# Editing a minibinder against a tRNA methyltransferase

The target is tRNA (pseudouridine(54)-N(1))-methyltransferase from Thermofilum sp.

Target sequence: MKRRFVVVAASLEELASQAPLAARCVSTALMISHGLRRDTDLVLAVLNGPSIHFITSKLRSVAPDEASLLGVLRKALRACLELGRLPKTVHSGVAVNLHTIEHYTAGFPLKFLCSALGVEPRSVLLRAREPVVFIVPLSGSFSDGRRWGAVELKFPIDRLWPDQVISLINITLDRWSGCGDL

Starting binder: DFERIFQALNRLIELYADAWIGGDDERAEEILDKIVEILDLIQNPTDPEEREEILRLAEEILEEFESR

The two are predicted to dock like this:
Amino acid sequence: MKRRFVVVAASLEELASQAPLAARCVSTALMISHGLRRDTDLVLAVLNGPSIHFITSKLRSVAPDEASLLGVLRKALRACLELGRLPKTVHSGVAVNLHTIEHYTAGFPLKFLCSALGVEPRSVLLRAREPVVFIVPLSGSFSDGRRWGAVELKFPIDRLWPDQVISLINITLDRWSGCGDL
Amino acid sequence: DFERIFQALNRLIELYADAWIGGDDERAEEILDKIVEILDLIQNPTDPEEREEILRLAEEILEEFESR
């Protein structure tokens, strides 16, 4: 089943200042042991701004560590400064563009916003059997999920870091939705 | 060092997820509280000796929850 994470920053300045955390979100979302999650991709989206798409099937020459990903991310962030030159591929599997959050959610029958307020997620996640997108705030604030057609799921986003919320989602889905992958 | 602390945190997240998925909300909340405690300690200025104490605390917390 296809799984997407859309990590949302309020501004390019926030994303740049939190680049190490954003890199951990990428690694936590996409990397297992000695490989990549083939069913998963991740988007770092700036609200009303550019997006950085990590396309797992195309990712090459990236070590599974924060330092390697951070270098690629900083290259993508520099590309975000030149909006008129987008779209641009800054690394194999890393595309910088002006696609919206709505663009990245539109093809998914299951759309969720990670929120401190919302419906109980456990039974929903354990029964998720369709392509799914999770919208994850990079920092404490979040957008109204209805704008993106997303149901708000209650996660401890006010207590945990966003990469840990992504880890929780991945562990939960792996236990149930990936029965053929277990 | 911070790498070892993050490894301990990742293991604690797994234990949290196990309890949370299993519906053991009391245990899940206990683990979550300890994760937050470690995160708060990491955010404050630390020296090398304090980092080793944080790691020892995280490992003791892990051992406690794994035994239950």

Every structure and outcome here reflects a computational view of the interface, not a laboratory measurement.

## Round 1

Q: Is the binder with N10Q and L39N predicted to bind worse than the starting design?

A: No, better, and it becomes the incumbent. Binder Asn10 has no stable partner, whereas the longer Gln10 hydrogen-bonds to target Ser167. Binder Asn39 gives up leucine's contact with target Leu160 but keeps Trp161 and hydrogen-bonds to Gln164. Either new bond could explain the gain.

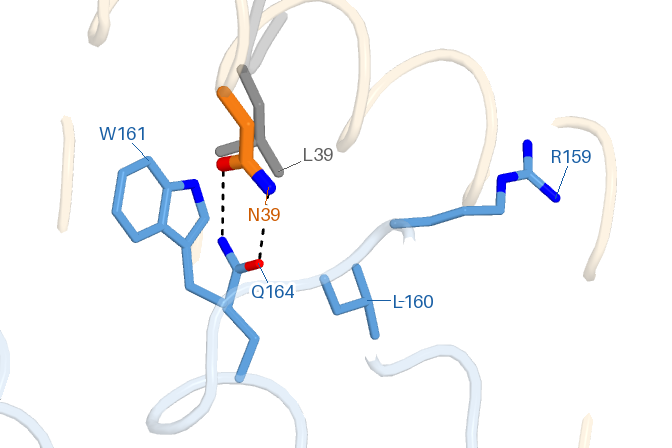
L39N, with the old side chain gray, the new one orange, and target Arg159, Leu160, Trp161 and Gln164 blue. Only one of the repeated predictions is pictured each time, with dashes for its possible hydrogen bonds; a bond that most other predictions lack is treated as absent in the text.

## Round 2

Q: Do D1G and D25E make this a better or a worse binder?

A: A better one, by prediction, and both edits carry forward. Binder position 1 has no lasting target contact either way, and Glu25 keeps aspartate's salt bridge to target Arg122. Elsewhere, binder Ile13 gains target Ser167, while binder Ile21 loses target Ile171. These contacts leave the improvement unexplained.

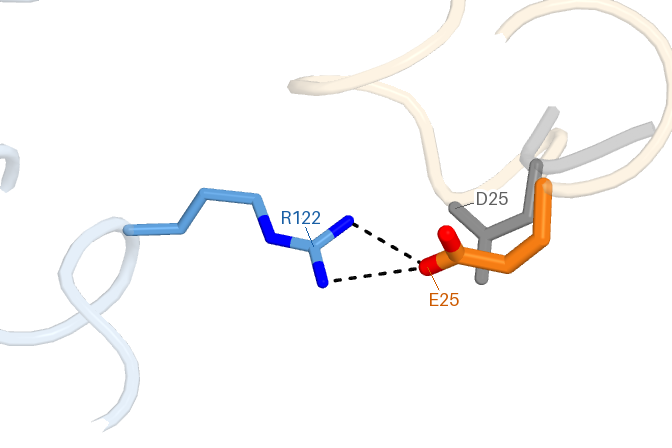
D25E beside target Arg122.

## Round 3

Q: Do E14R and W20F leave binding better or worse than the incumbent's?

A: Neither; modelled binding looks about equal, and the incumbent stays. Binder Arg14 still rests against target Ile171 but brings positive charge near Arg175. Binder Phe20 retains target Pro121, Arg122 and Leu168, losing Thr172 and a backbone hydrogen bond to Arg122. The smaller ring may preserve enough packing.

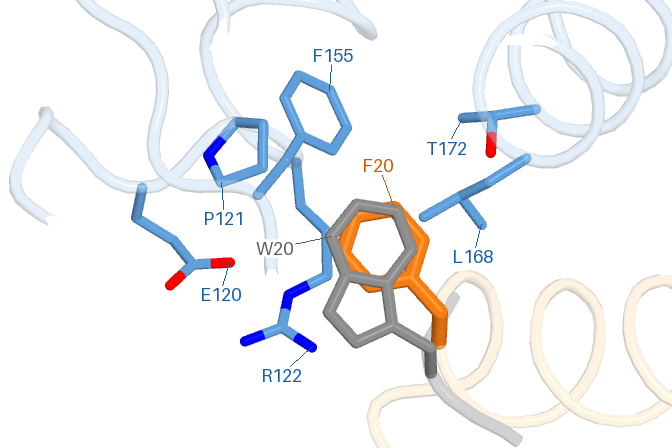
W20F among target Pro121, Arg122, Leu168 and Thr172.

## Round 4

Q: Do F6Y and A17S reduce affinity for the target?

A: No, predicted affinity increases, and both edits join the incumbent. Binder Tyr6 lies against target Arg24 as phenylalanine does and, now bearing a hydroxyl, adds a hydrogen bond. Binder Ser17 keeps alanine's contact with target Ile171. The new bond is a plausible cause, though neither edit is tested alone.

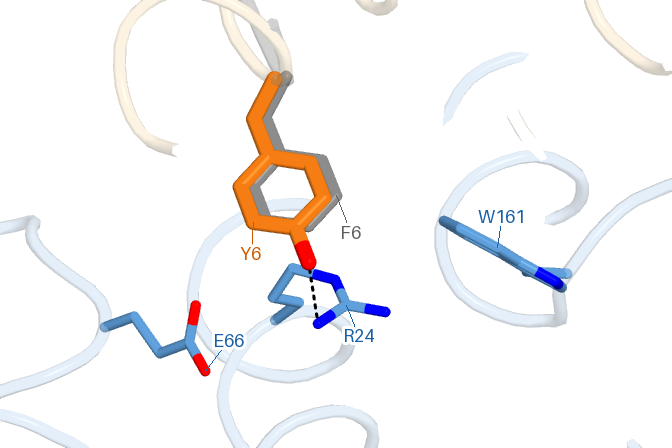
F6Y with target Arg24, Glu66 and Trp161.

## Round 5

Q: Is binding worse or better with S17A and L55H?

A: Worse, as computed, so both are dropped. Binder position 17 touches target Ile171 either way, and binder position 55 has no steady target partner, so the contacts offer no explanation. Serine may matter, or histidine may unsettle the binder's third helix.

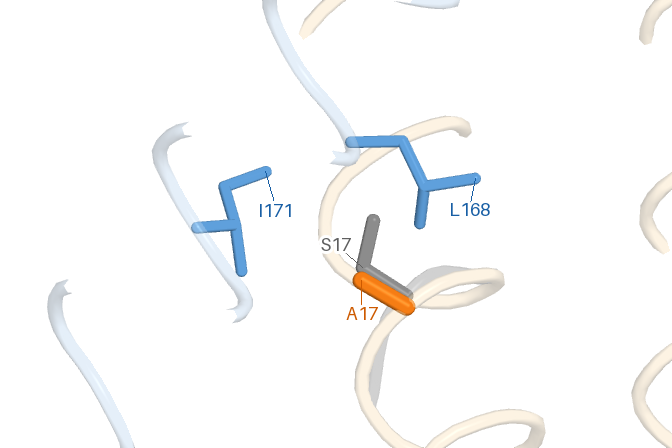
S17A near target Leu168 and Ile171.

## Round 6

Q: Which direction does affinity move with D18V and I42E?

A: Downward in the prediction; the incumbent holds. Binder Val18 trades a salt bridge to target Arg175 for packing against Arg175 and Trp176, although binder Glu14 takes up the bridge. Charged Glu42 loses isoleucine's contact with target Trp161, and binder Tyr6 switches its hydrogen bond from target Arg24 to Thr28. Either edit could be responsible.

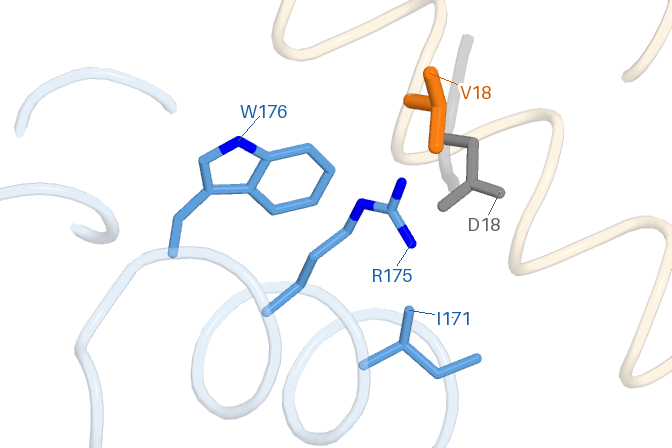
D18V with target Ile171, Arg175 and Trp176.

## Round 7

Q: Is the variant with L9Y and I21L worse at binding than the incumbent?

A: Yes, it is predicted to be far worse and is discarded. Binder Leu9 only grazes target Gln164, while the bulkier tyrosine meets target Trp161. Binder Leu21 keeps target Thr172 but exchanges Ile171 and Arg175 for Arg122. Contacts also change at binder Ile13 and Ser17, suggesting that the first helix sits differently.

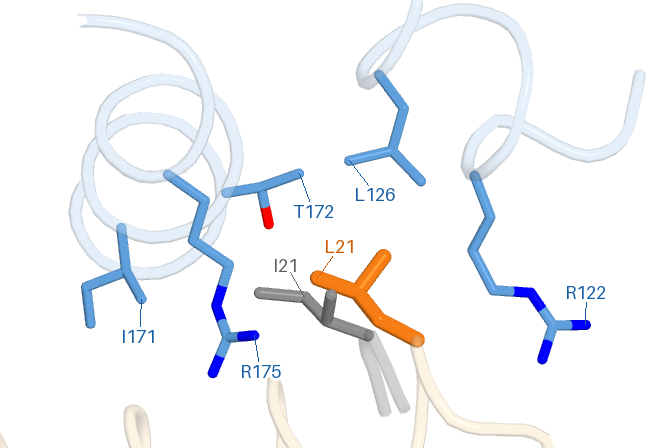
I21L among target Arg122, Ile171, Thr172 and Arg175.

## Round 8

Q: Would you judge the binder better or worse with I13V and Q43T?

A: Worse, according to the prediction, so neither is kept. The shorter binder Val13 still reaches target Gln164 but loses Leu160, while binder position 43 only brushes target Trp161 either way. Binder Ile21 also loses target Arg175. Thinner packing along the first helix may contribute.

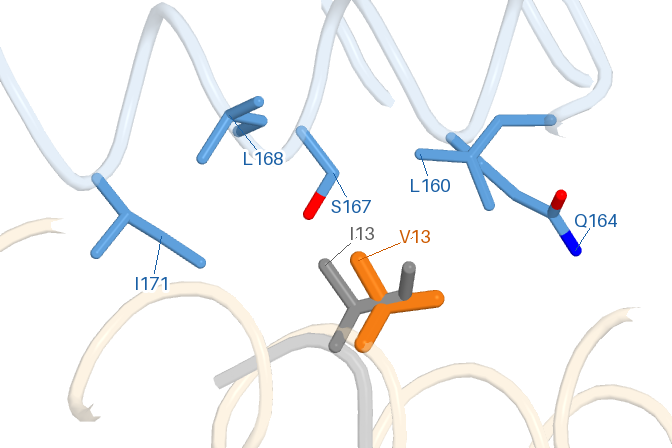
I13V with target Leu160, Gln164 and their neighbours.

## Round 9

Q: Do E14M and I42L leave binding better or worse?

A: Neither; computed binding is about equal, and the incumbent remains. Binder Met14 touches target Ile171 as glutamate does, so charge there seems dispensable. Binder Leu42 preserves isoleucine's hydrophobic contact with target Trp161.

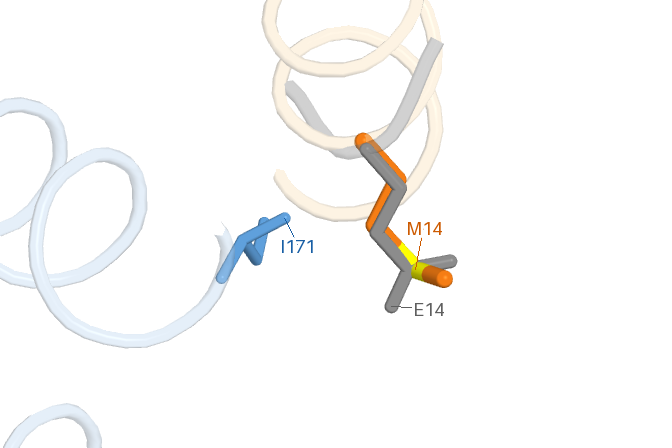
E14M beside target Ile171.

## Round 10

Q: Do I13T and V36W reduce the binder's affinity?

A: No, predicted affinity seems steady, and the incumbent stays. Binder Thr13 loses isoleucine's packing against target Leu160 and Gln164, while binder Trp36, like valine, lies against target Arg159. Binder Leu32 gains target Pro156, and binder Asn39 hydrogen-bonds to the backbone of target Arg159. These second-helix gains may offset the loss.

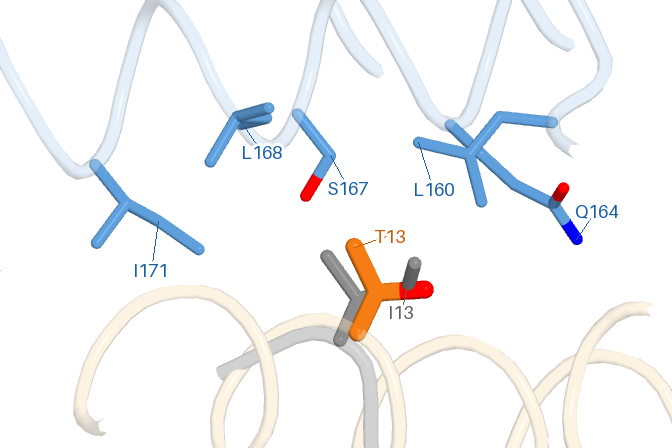
I13T among target Leu160, Gln164, Ser167, Leu168 and Ile171.

## Round 11

Q: Is binding worse or better with L9M and N39K?

A: Worse, as modelled, and both are dropped. Binder Met9 reaches target Trp161. Binder Lys39 keeps that tryptophan but hydrogen-bonds to the backbone of target Arg159 instead of Gln164, and binder Tyr6 loses its bond to target Arg24. A short, neutral amide may suit position 39 better than a long cation.

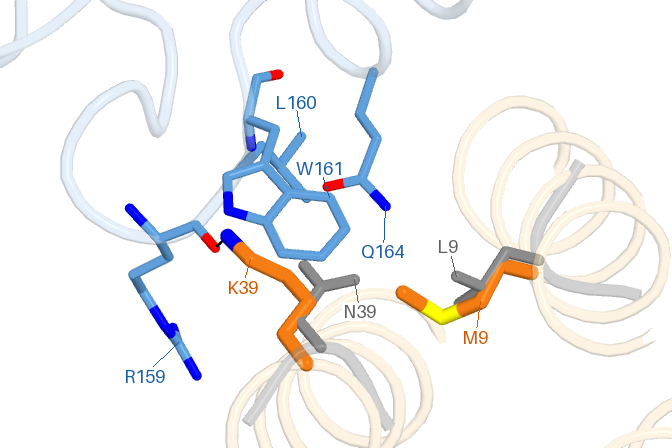
N39K and L9M with target Arg159, Leu160, Trp161 and Gln164.

## Round 12

Q: Which way does affinity move with L9Q and E25P?

A: Sharply downward, by prediction; the incumbent holds. Binder Gln9, like leucine, hardly meets the target. Binder Pro25 forfeits the salt bridge to target Arg122, and its constrained backbone may distort the second helix. First-helix contacts rearrange too, so the damage may extend beyond the bridge.

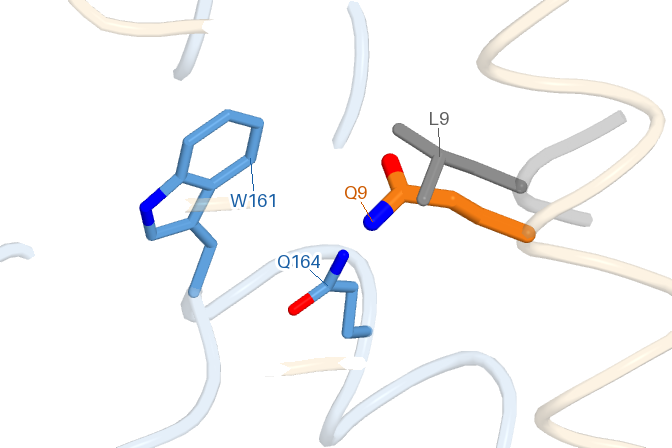
L9Q near target Trp161 and Gln164.

## Round 13

Q: Is the variant with Y6F and D33Q worse at binding than the incumbent?

A: Yes, it is expected to be worse and is set aside. Binder Phe6 touches target Arg24 and Trp161 but lacks the hydroxyl to bond with Arg24. Neutral binder Gln33 loses aspartate's salt bridge to target Arg159. Both edits remove a polar link to arginine, and their costs cannot be separated.

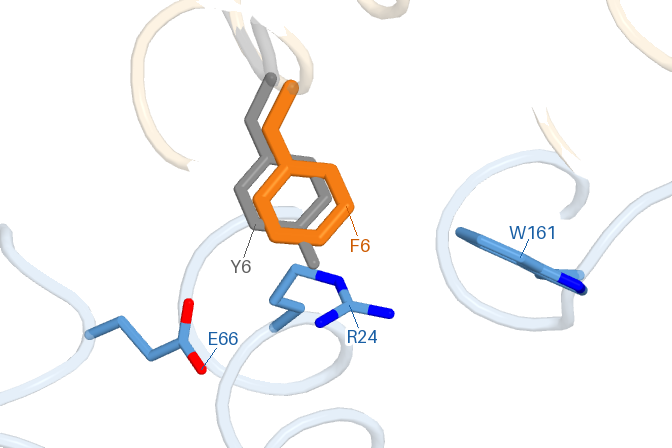
Y6F with target Arg24, Glu66 and Trp161.

## Round 14

Q: Do E25M and V36I turn this into a better or a worse binder?

A: A worse one, as computed, so neither carries forward. Binder Met25 loses the bridge to target Arg122. Binder Ile36 keeps valine's contact with target Arg159, but binder Glu29, Leu32 and Asp33 lose their hold on that arginine. Lost charge pairing at either site is a likely cause.

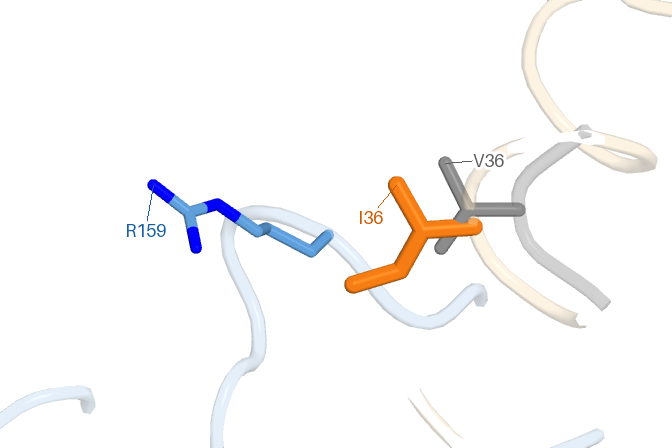
V36I beside target Arg159.

## Round 15

Q: Do E25Q and Q43V leave binding better or worse than the incumbent's?

A: Worse in the prediction, and both are rejected. Binder Gln25 is about glutamate's size but uncharged, and only skims target Arg122. Binder Val43 gives up just a faint contact with target Trp161, making the lost salt bridge the likelier explanation.

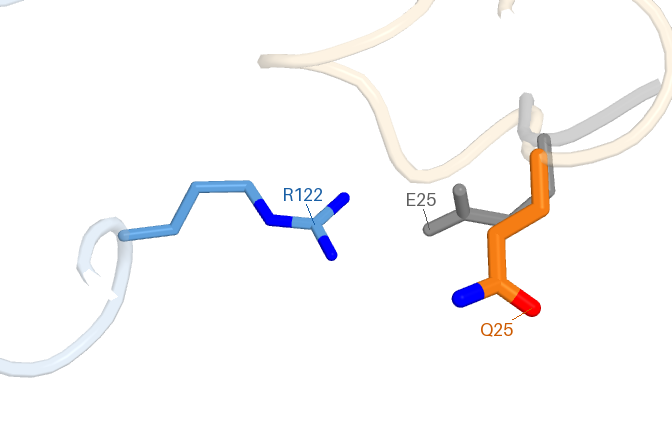
E25Q beside target Arg122.

## Round 16

Q: Do D18N and I35D reduce affinity for the target?

A: Yes, predicted affinity falls steeply, and the incumbent stays. Binder Asn18 replaces the salt bridge to target Arg175 with a hydrogen bond. Binder Asp35 bonds to target Gln164 but abandons isoleucine's packing against Leu160. Binder Ile13 and Ile42 also lose target Leu160 and Trp161, respectively. Burying a charge in this hydrophobic patch is probably costly, though D18N may share the blame.

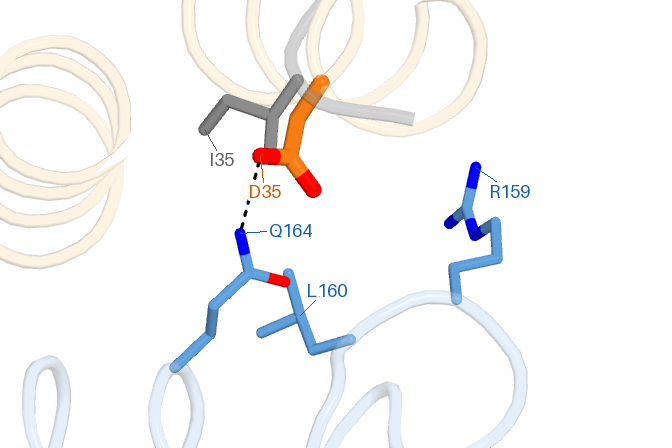
I35D with target Arg159, Leu160 and Gln164.

## Round 17

Q: Is binding worse or better with G23Q and E25Y?

A: Neither; modelled binding is roughly unchanged, and the incumbent remains. Binder Tyr25 loses the bridge to target Arg122, but Gln23, in a binder loop, rests against that arginine where glycine scarcely reaches. The backbone hydrogen bond to target Arg122 passes from binder Trp20 to Ile21, and Trp20 gains target Trp176. The new contacts may compensate for the bridge.

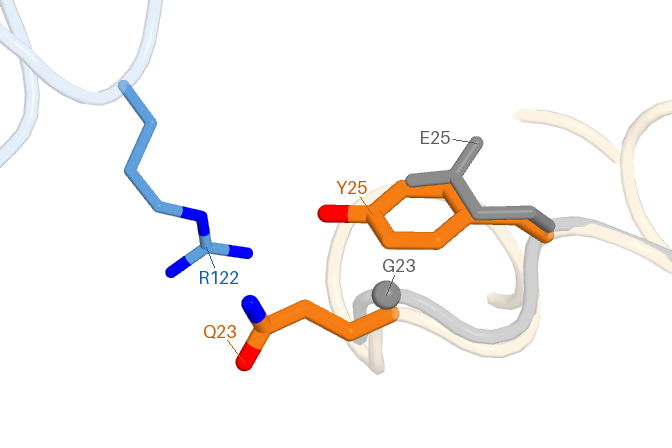
G23Q and E25Y beside target Arg122.

## What this target wants

The best design comes from round 4 and carries D1G, F6Y, N10Q, A17S, D25E and L39N. It is predicted to bind far better than the start, with a confidently modelled interface.

Final binder: GFERIYQALQRLIELYSDAWIGGDEERAEEILDKIVEINDLIQNPTDPEEREEILRLAEEILEEFESR

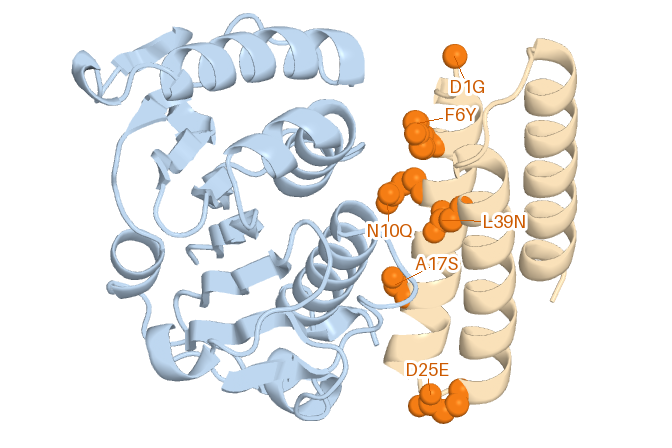
The final complex, with the target pale blue, the binder pale orange and side chains that differ from the start as orange spheres.

Because the edits come in pairs, individual preferences are inferences. The predictions favor acidic binder residues facing target arginines: Asp18 for Arg175, Glu25 for Arg122, and Glu29 and Asp33 for Arg159.

They also favor hydrophobic packing, with binder Ile13, Leu32 and Ile35 around target Leu160, isoleucine or leucine at 42 against target Trp161, an aromatic ring at 20 by target Pro121 and Leu168, and binder Ile21 against target Ile171 and Thr172. Neutral hydrogen bonders complete the interface: binder Tyr6, Gln10 and Asn39 meet target Arg24, Ser167 and Gln164, respectively. Binder position 14 appears tolerant.

Designs fare worse in the predictions with charge at binder positions 35, 39 or 42, proline at 25, or replacements for Leu9. Removing an acid from 18, 25 or 33 is also disfavored, the exception being a variant with new packing around target Arg122.